# Reading an antibody interface with RidA, substitution by substitution

The starting design was an antibody Fv sitting across helices and neighbouring loops of the enamine deaminase RidA from unclassified Deltaproteobacteria.

Target: MAKKDVLKPAKVWNTQHLSFSQGIAVKGGSSLIFVAGQAAFDKDGKVVGKGDIALQTRVTFDNIKAVLGSGGASLEDVVRITVYLTDIRHMPAMQRVRAEYFSGNYPASTGVQVSCLAHEDLLVEIDAIAVI

Starting design: VH: QVQLQQSDAELVKPGASVKISCKASGYDFTYYPMHWVKQKPEQGLEWIGYIFPHLDKIKYNEKFKGKATLTADKSSSTAYMQLNSLTSEDSAVYFCKMWSLYYWGQGTTLTVSS VL: DIVMTQSQKFMSTSLGNRVSVTCKASQNIMGILAWFQQKPGQSPKTLIYSALLRHSGVPDRFTGSGSGTDFTLTINNVQSEDLAEYFCQQELLPPETFGGGTKLEIK

Co-folded model of the target and the binder:
Amino acid sequence: MAKKDVLKPAKVWNTQHLSFSQGIAVKGGSSLIFVAGQAAFDKDGKVVGKGDIALQTRVTFDNIKAVLGSGGASLEDVVRITVYLTDIRHMPAMQRVRAEYFSGNYPASTGVQVSCLAHEDLLVEIDAIAVI
Amino acid sequence: QVQLQQSDAELVKPGASVKISCKASGYDFTYYPMHWVKQKPEQGLEWIGYIFPHLDKIKYNEKFKGKATLTADKSSSTAYMQLNSLTSEDSAVYFCKMWSLYYWGQGTTLTVSS
Amino acid sequence: DIVMTQSQKFMSTSLGNRVSVTCKASQNIMGILAWFQQKPGQSPKTLIYSALLRHSGVPDRFTGSGSGTDFTLTINNVQSEDLAEYFCQQELLPPETFGGGTKLEIK
């Protein structure tokens, strides 16, 4: 059984209020799940939420949940995400939505701006690593 | 397009309860948290809490726990706030607002009078 | 609770001037802040979200700036219709607190 521990170093800025952790230590566990970058695609591959960073982030996390579910995992098993934004000014809204989807013990996270994503209407893409 | 239509003003007696509604249109109601805000004359704005139907989450300002109860009806795209055990301190204008498109309802005036 | 302070409760200015409304958070809120305008007898209207981004339909003369704990709403070329009260709100942590408001008067 995987046990996830949030690392809370005294000399590093505390980010729990920003919906990510500085580090996650995993003890035990028998399976790694690598979630491909998810984005605001519906089941037919159509982009939803054009121009709406919060909706796109929600759909992205819903897609991550669906992929995890097919592997027997949930968002609570996620230890790491990487967030790709087309505009770094969207980071606050992404962080606020992330706080809605996780219930504490947040994953480690990197957030960066990129020039574009796979579709011109995508504002955000997120991949994930889970351990069960 | 996006509209938040709140129920009419209420005049009620101390000790009663009231249920204020906020009917949403022009967007997918369940995918956006509905927030509630209290405004008393000359006292600014107070955040009450939100309800987020898609994730089945409700958050309250601790100050309003026991006073306010937030519910939602997905089929009618309507959010509700019930206020209990009313006192004159509850007389205010109450707004719904939705995050993250930042639309506000027109406000519902509540007057608690003996 | 995160305390949001708008130190200037009242401001007066003349048409065409530039004014700055300030908002200070008691801790770093990472730009998760909105600015609202409320005209007398009306519901609030969103001007700025995520500290920097103008809401749809808001004139270019309204700009948001700042980060961390210190945020500013700047109104350039003040117009008569800008007579209103201006509030900030942090949206990072419940309770999602508001500043006390700044009333703008136009001479």

All structures and binding outcomes here were computed, not measured. Numbering is sequential along each chain, and antibody residues are marked heavy or light.

The heavy loops lay around target R58, D62 and E100, with heavy W99 reaching target A54, R58, A93, R96 and V97. The light loops covered target W13, H17 and L18, along with R89, P92 and R96.

## Candidate 1

The substitutions were heavy Y to W at position 32, L to W at 55 and K to Y at 57, plus light E to Q at 91. The prediction flagged a large affinity loss against the start, which remained the incumbent. No reliable pose emerged. The original residues had touched target D52, L55, R96, E100 and Y101, so several regions could have suffered.

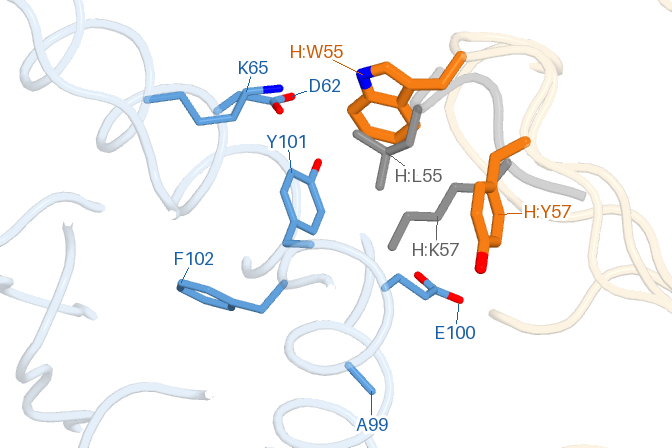
Heavy L to W at 55 and K to Y at 57, overlaid on the earlier pose near target E100 and Y101, with old side chains gray, new ones orange and target residues blue. These views use one predicted model apiece and draw its polar contacts as dashes; the text counts only contacts that most of the models share.

## Candidate 2

Heavy Y to D at position 31, Y to I at 32 and L to E at 101 came with light L to G at 53. This looked like a far worse predicted binder, with no dependable placement. Removing rings from target L55, or adding an acid near target D52, may have hurt.

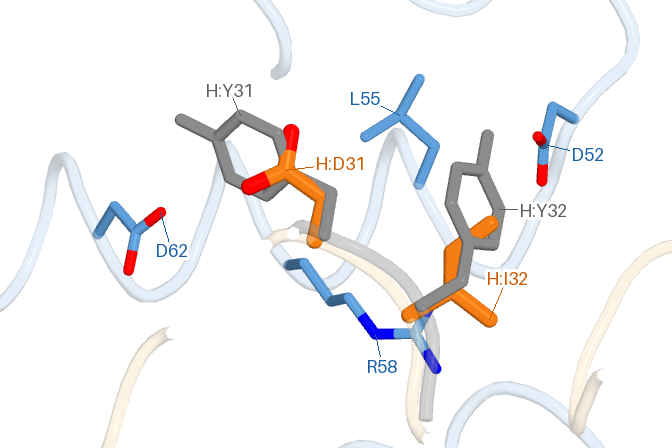
Heavy Y to D at 31 and Y to I at 32, overlaid on the earlier pose near target D52, L55 and R58.

## Candidate 3

This combined heavy F to L at position 52, W to V at 99 and S to D at 100 with light L to Q at 93. Predicted binding improved, and it became the incumbent.

Where serine had hardly reached the target, heavy D100 lay against target A54 and formed salt bridges with R58 and R96, despite nearby target E100. Heavy V99 kept only target R96, heavy L52 kept only target E100, and light Q93 still met target H17. The new charge pairing plausibly outweighed the reduced packing and light E96's lost bridge to target R96, though no substitution was isolated.

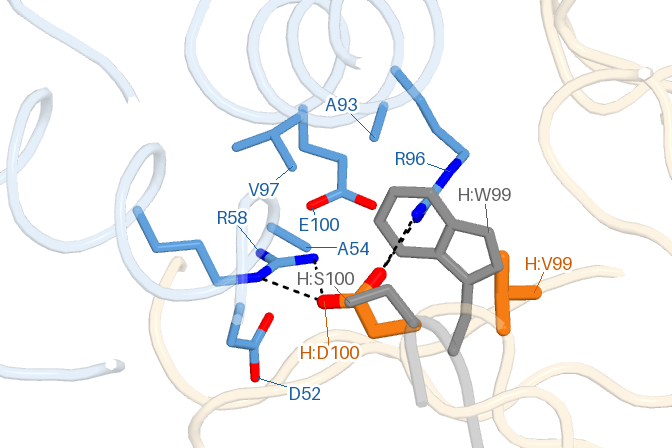
Heavy W to V at 99 and S to D at 100, with target A54, R58 and R96.

## Candidate 4

Heavy L to M at position 55 and V to A at 99 accompanied light N to F at 28 and L to W at 92. A large affinity loss was predicted. The old residues had met target W13, H17, L18, R96, E100 and Y101, but without a trustworthy pose the cause stayed unclear.

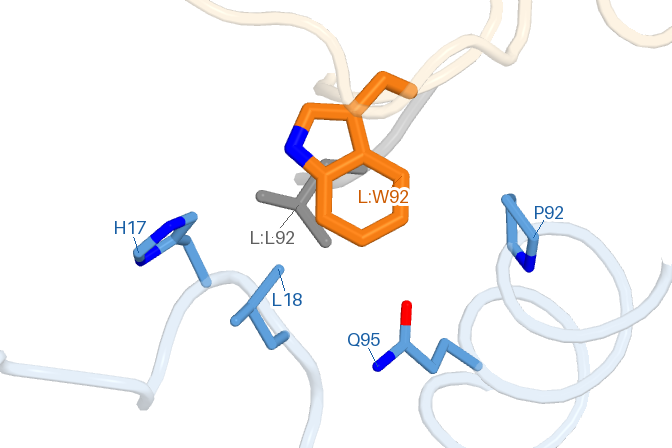
Light L to W at 92, with target H17 and L18.

## Candidate 5

With heavy P to K at position 33 and L to V at 52, plus light S to Y at 50 and L to Y at 53, modelled binding looked far worse. No convincing pose formed. The tyrosines may have crowded target P92 and R89, although both heavy substitutions also replaced residues touching target E100.

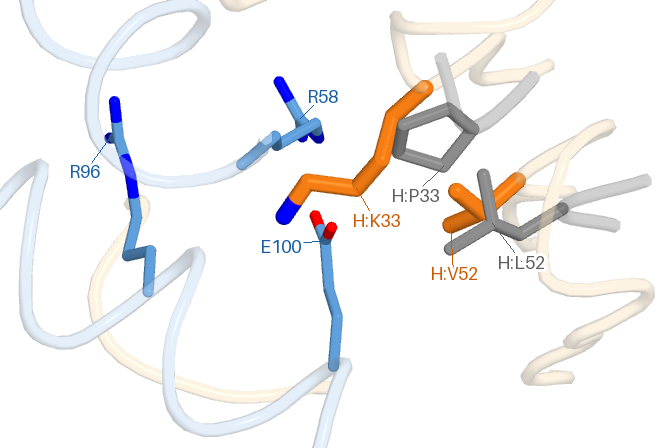
Heavy P to K at 33 and L to V at 52, with target R58, R96 and E100.

## Candidate 6

Light L to A at position 92 improved predicted binding and was carried into the new incumbent. Leucine had rested against target H17 and L18, whereas alanine only grazed them. Less contact does not explain a gain, but perhaps the smaller side chain let the loops settle with less strain.

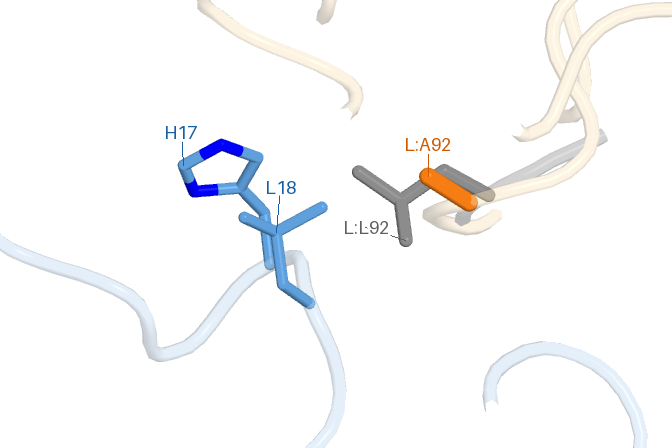
Light L to A at 92, with target H17 and L18.

## Candidate 7

Heavy L to G at position 55 was flagged for a large predicted affinity loss. Packing against target E100 and Y101 vanished, and heavy Y31 lost its hydrogen bonds to target D62 and the V59 backbone. The leucine apparently supported the neighbouring loop's contacts as well as its own.

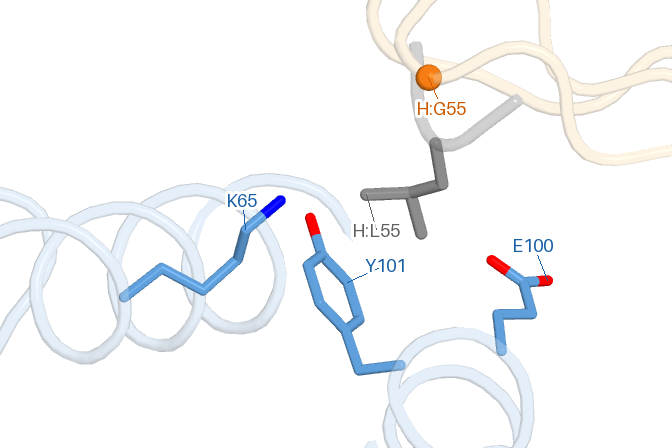
Heavy L to G at 55, with target K65, E100 and Y101.

## Candidate 8

Heavy L to F at position 52 and V to Q at 99 joined light M to F at 30 and A to V at 92. The variant looked like a far worse predicted binder. It added packing against target R58 and H17, but heavy D100 lost its bridge to target R96, heavy Y31 its bond to target V59, and light N28 its packing with target W13. Extra bulk may have displaced more useful contacts.

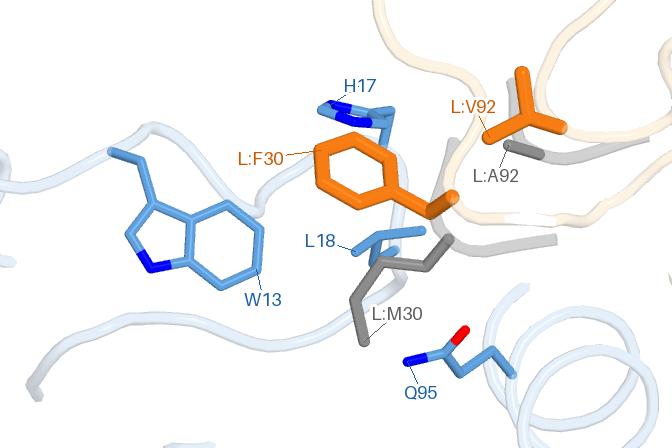
Light M to F at 30 and A to V at 92, with target W13, H17 and L18.

## Candidate 9

Heavy V to W at position 99 and D to W at 100, with light Q to M at 27 and G to V at 31, sharply reduced computed binding. The pose was uncertain. Losing the acid that paired with target R58 and R96 was a plausible contributor.

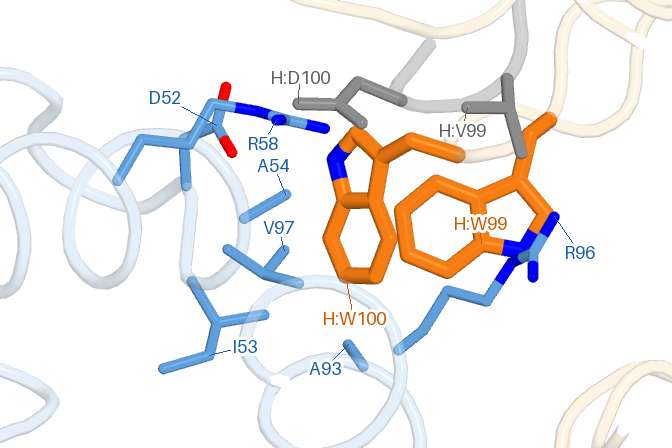
Heavy V to W at 99 and D to W at 100, with target A54, R58 and R96.

## Candidate 10

The substitutions were heavy Y to V at position 31 and Y to W at 50, plus light N to F at 28 and L to E at 53. The prediction flagged an affinity loss. Light E53 gained a salt bridge to target R89, and heavy W50 pressed against target E100. Heavy V31, however, lacked the reach and hydroxyl to bond with target V59 and D62, which may have mattered more.

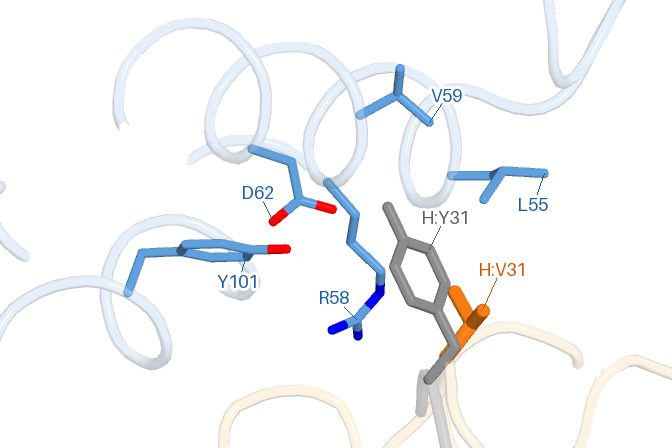
Heavy Y to V at 31, with target L55, R58, V59 and D62.

## Candidate 11

Heavy L to N at position 52 looked neither better nor worse in predicted binding, so the incumbent stayed. A hydrogen bond to target E100 replaced packing against it, apparently an even trade.

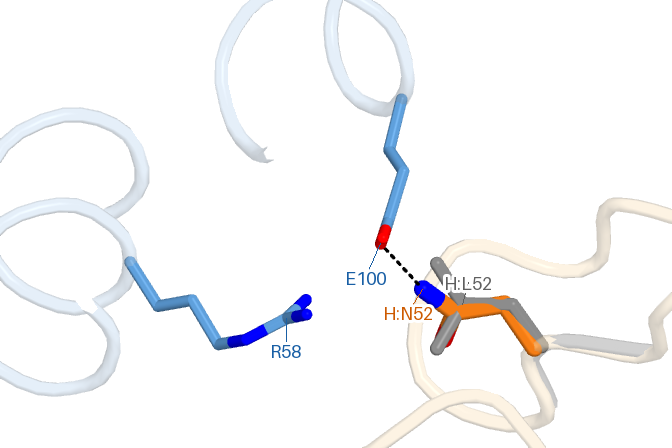
Heavy L to N at 52, with target R58 and E100.

## Candidate 12

In the heavy chain, T to V at position 30, Y to R at 31, L to F at 52 and P to L at 53 together reduced predicted binding. Heavy R31 formed a salt bridge with target D62 but gave up tyrosine's packing and its bond to target V59, possibly a poor exchange. Heavy F52 added contact with target R58, while heavy positions 30 and 53 still made no consistent contact.

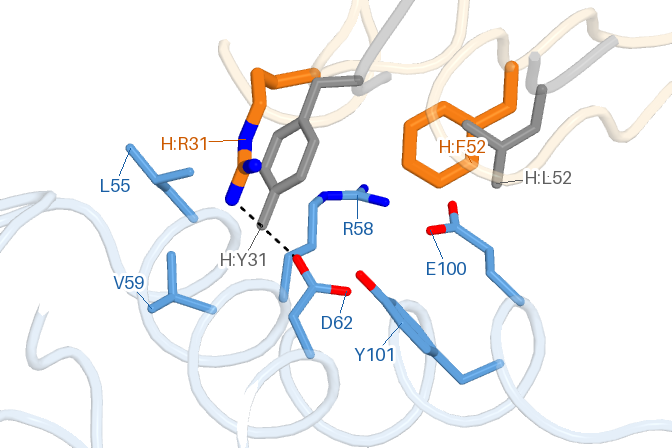
Heavy Y to R at 31 and L to F at 52, with target R58, D62 and E100.

## Candidate 13

Heavy Y to F at position 50, D to T at 100 and Y to Q at 102 came with light L to Q at 53. A large affinity loss was predicted, with no reliable pose. Neutral threonine could not reproduce the salt bridges to target R58 and R96, which probably contributed.

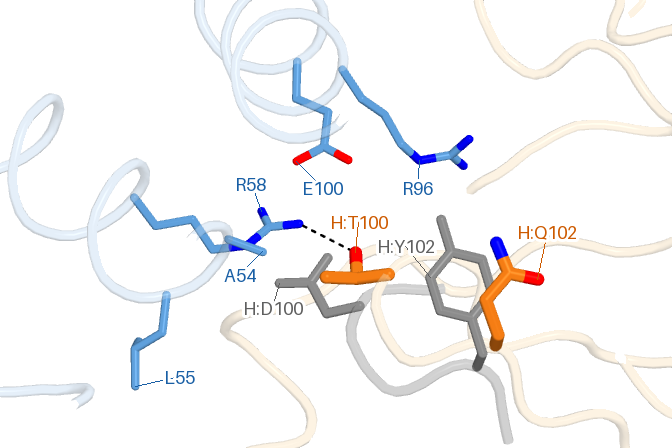
Heavy D to T at 100 and Y to Q at 102, with target R58 and R96.

## Candidate 14

Light S to Y at position 50 looked worse for modelled binding. The ring reached target A93 as well as P92, but distant contacts shifted. Some formed, while heavy Y31 and K57 lost bonds to the target backbone at V59 and F102, respectively. The bulk may have nudged the whole Fv.

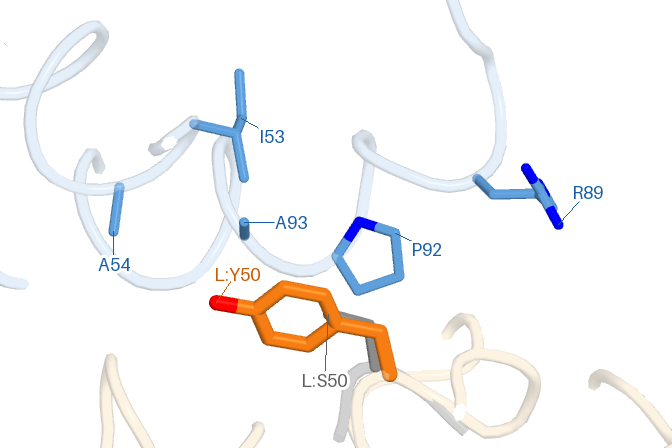
Light S to Y at 50, with target R89, P92 and A93.

## Candidate 15

Heavy D to N at position 100 reduced predicted binding. A hydrogen bond to target D52 replaced the bridges to target R58 and R96. Asparagine is nearly aspartate's size but neutral, so this was the cleanest evidence that the charge mattered.

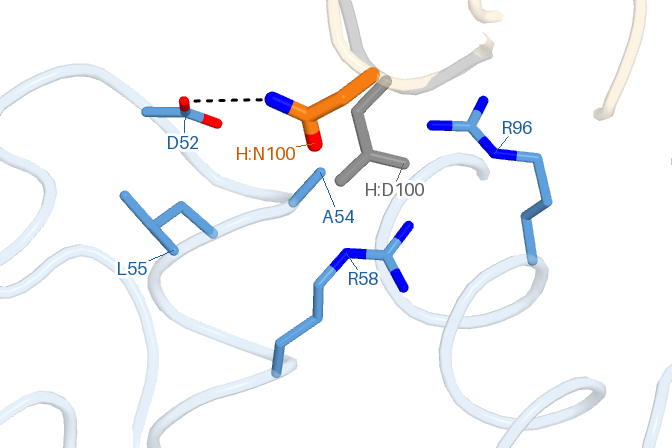
Heavy D to N at 100, with target D52, R58 and R96.

## Candidate 16

Heavy L to I at position 55 was flagged for a predicted affinity loss. Isoleucine kept target Y101 but lost E100, and heavy Y31 shed the same hydrogen bonds as with glycine. Side-chain shape seemed to matter beyond hydrophobicity.

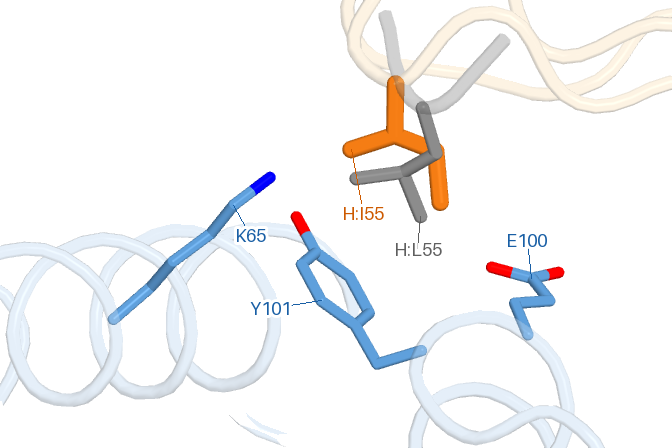
Heavy L to I at 55, with target E100 and Y101.

## Candidate 17

Heavy Y to I at position 32 did essentially nothing to predicted binding and was not kept. Packing against target R58 faded to a glancing contact, suggesting that this ring contributed little.

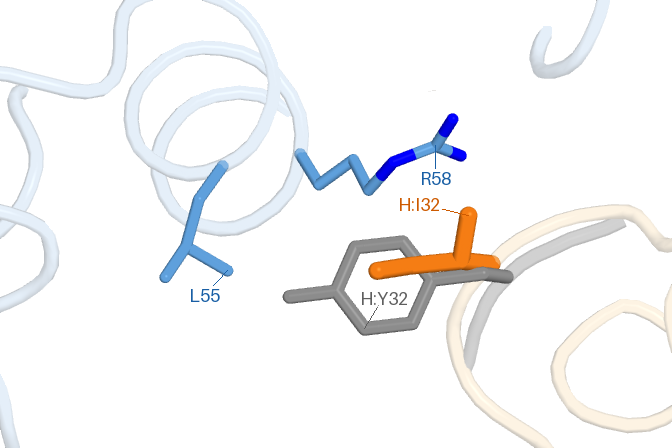
Heavy Y to I at 32, with target L55 and R58.

## What the predictions favored

Candidate 6 was the overall best, predicted to bind far better than the start, with moderate confidence in its interface. It carried heavy L52, V99 and D100 with light A92 and Q93.

Final design: VH: QVQLQQSDAELVKPGASVKISCKASGYDFTYYPMHWVKQKPEQGLEWIGYILPHLDKIKYNEKFKGKATLTADKSSSTAYMQLNSLTSEDSAVYFCKMVDLYYWGQGTTLTVSS VL: DIVMTQSQKFMSTSLGNRVSVTCKASQNIMGILAWFQQKPGQSPKTLIYSALLRHSGVPDRFTGSGSGTDFTLTINNVQSEDLAEYFCQQEAQPPETFGGGTKLEIK

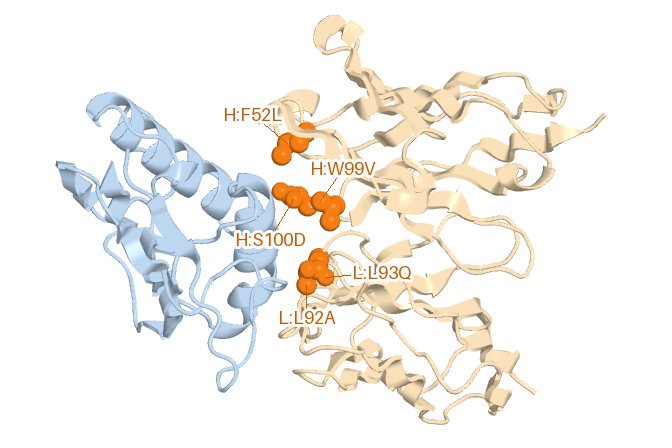
The final complex, with the target pale blue, the binder pale orange and side chains differing from the start as orange spheres.

The predictions favored aspartate at heavy 100, pairing with target R58 and R96, and leucine at heavy 55, against target E100 and Y101. Tyrosine at heavy 31 also appeared important for combining packing with bonds to target V59 and D62, though it was never substituted alone. Heavy 52 tolerated asparagine, and heavy 32 tolerated isoleucine.

On the light chain, the predictions favored small residues: alanine at 92 beside target H17 and L18, and serine at 50 against target P92. They disfavored neutralizing heavy D100, trimming or reshaping heavy L55, and adding bulk that gained local contact at the expense of polar bonds elsewhere.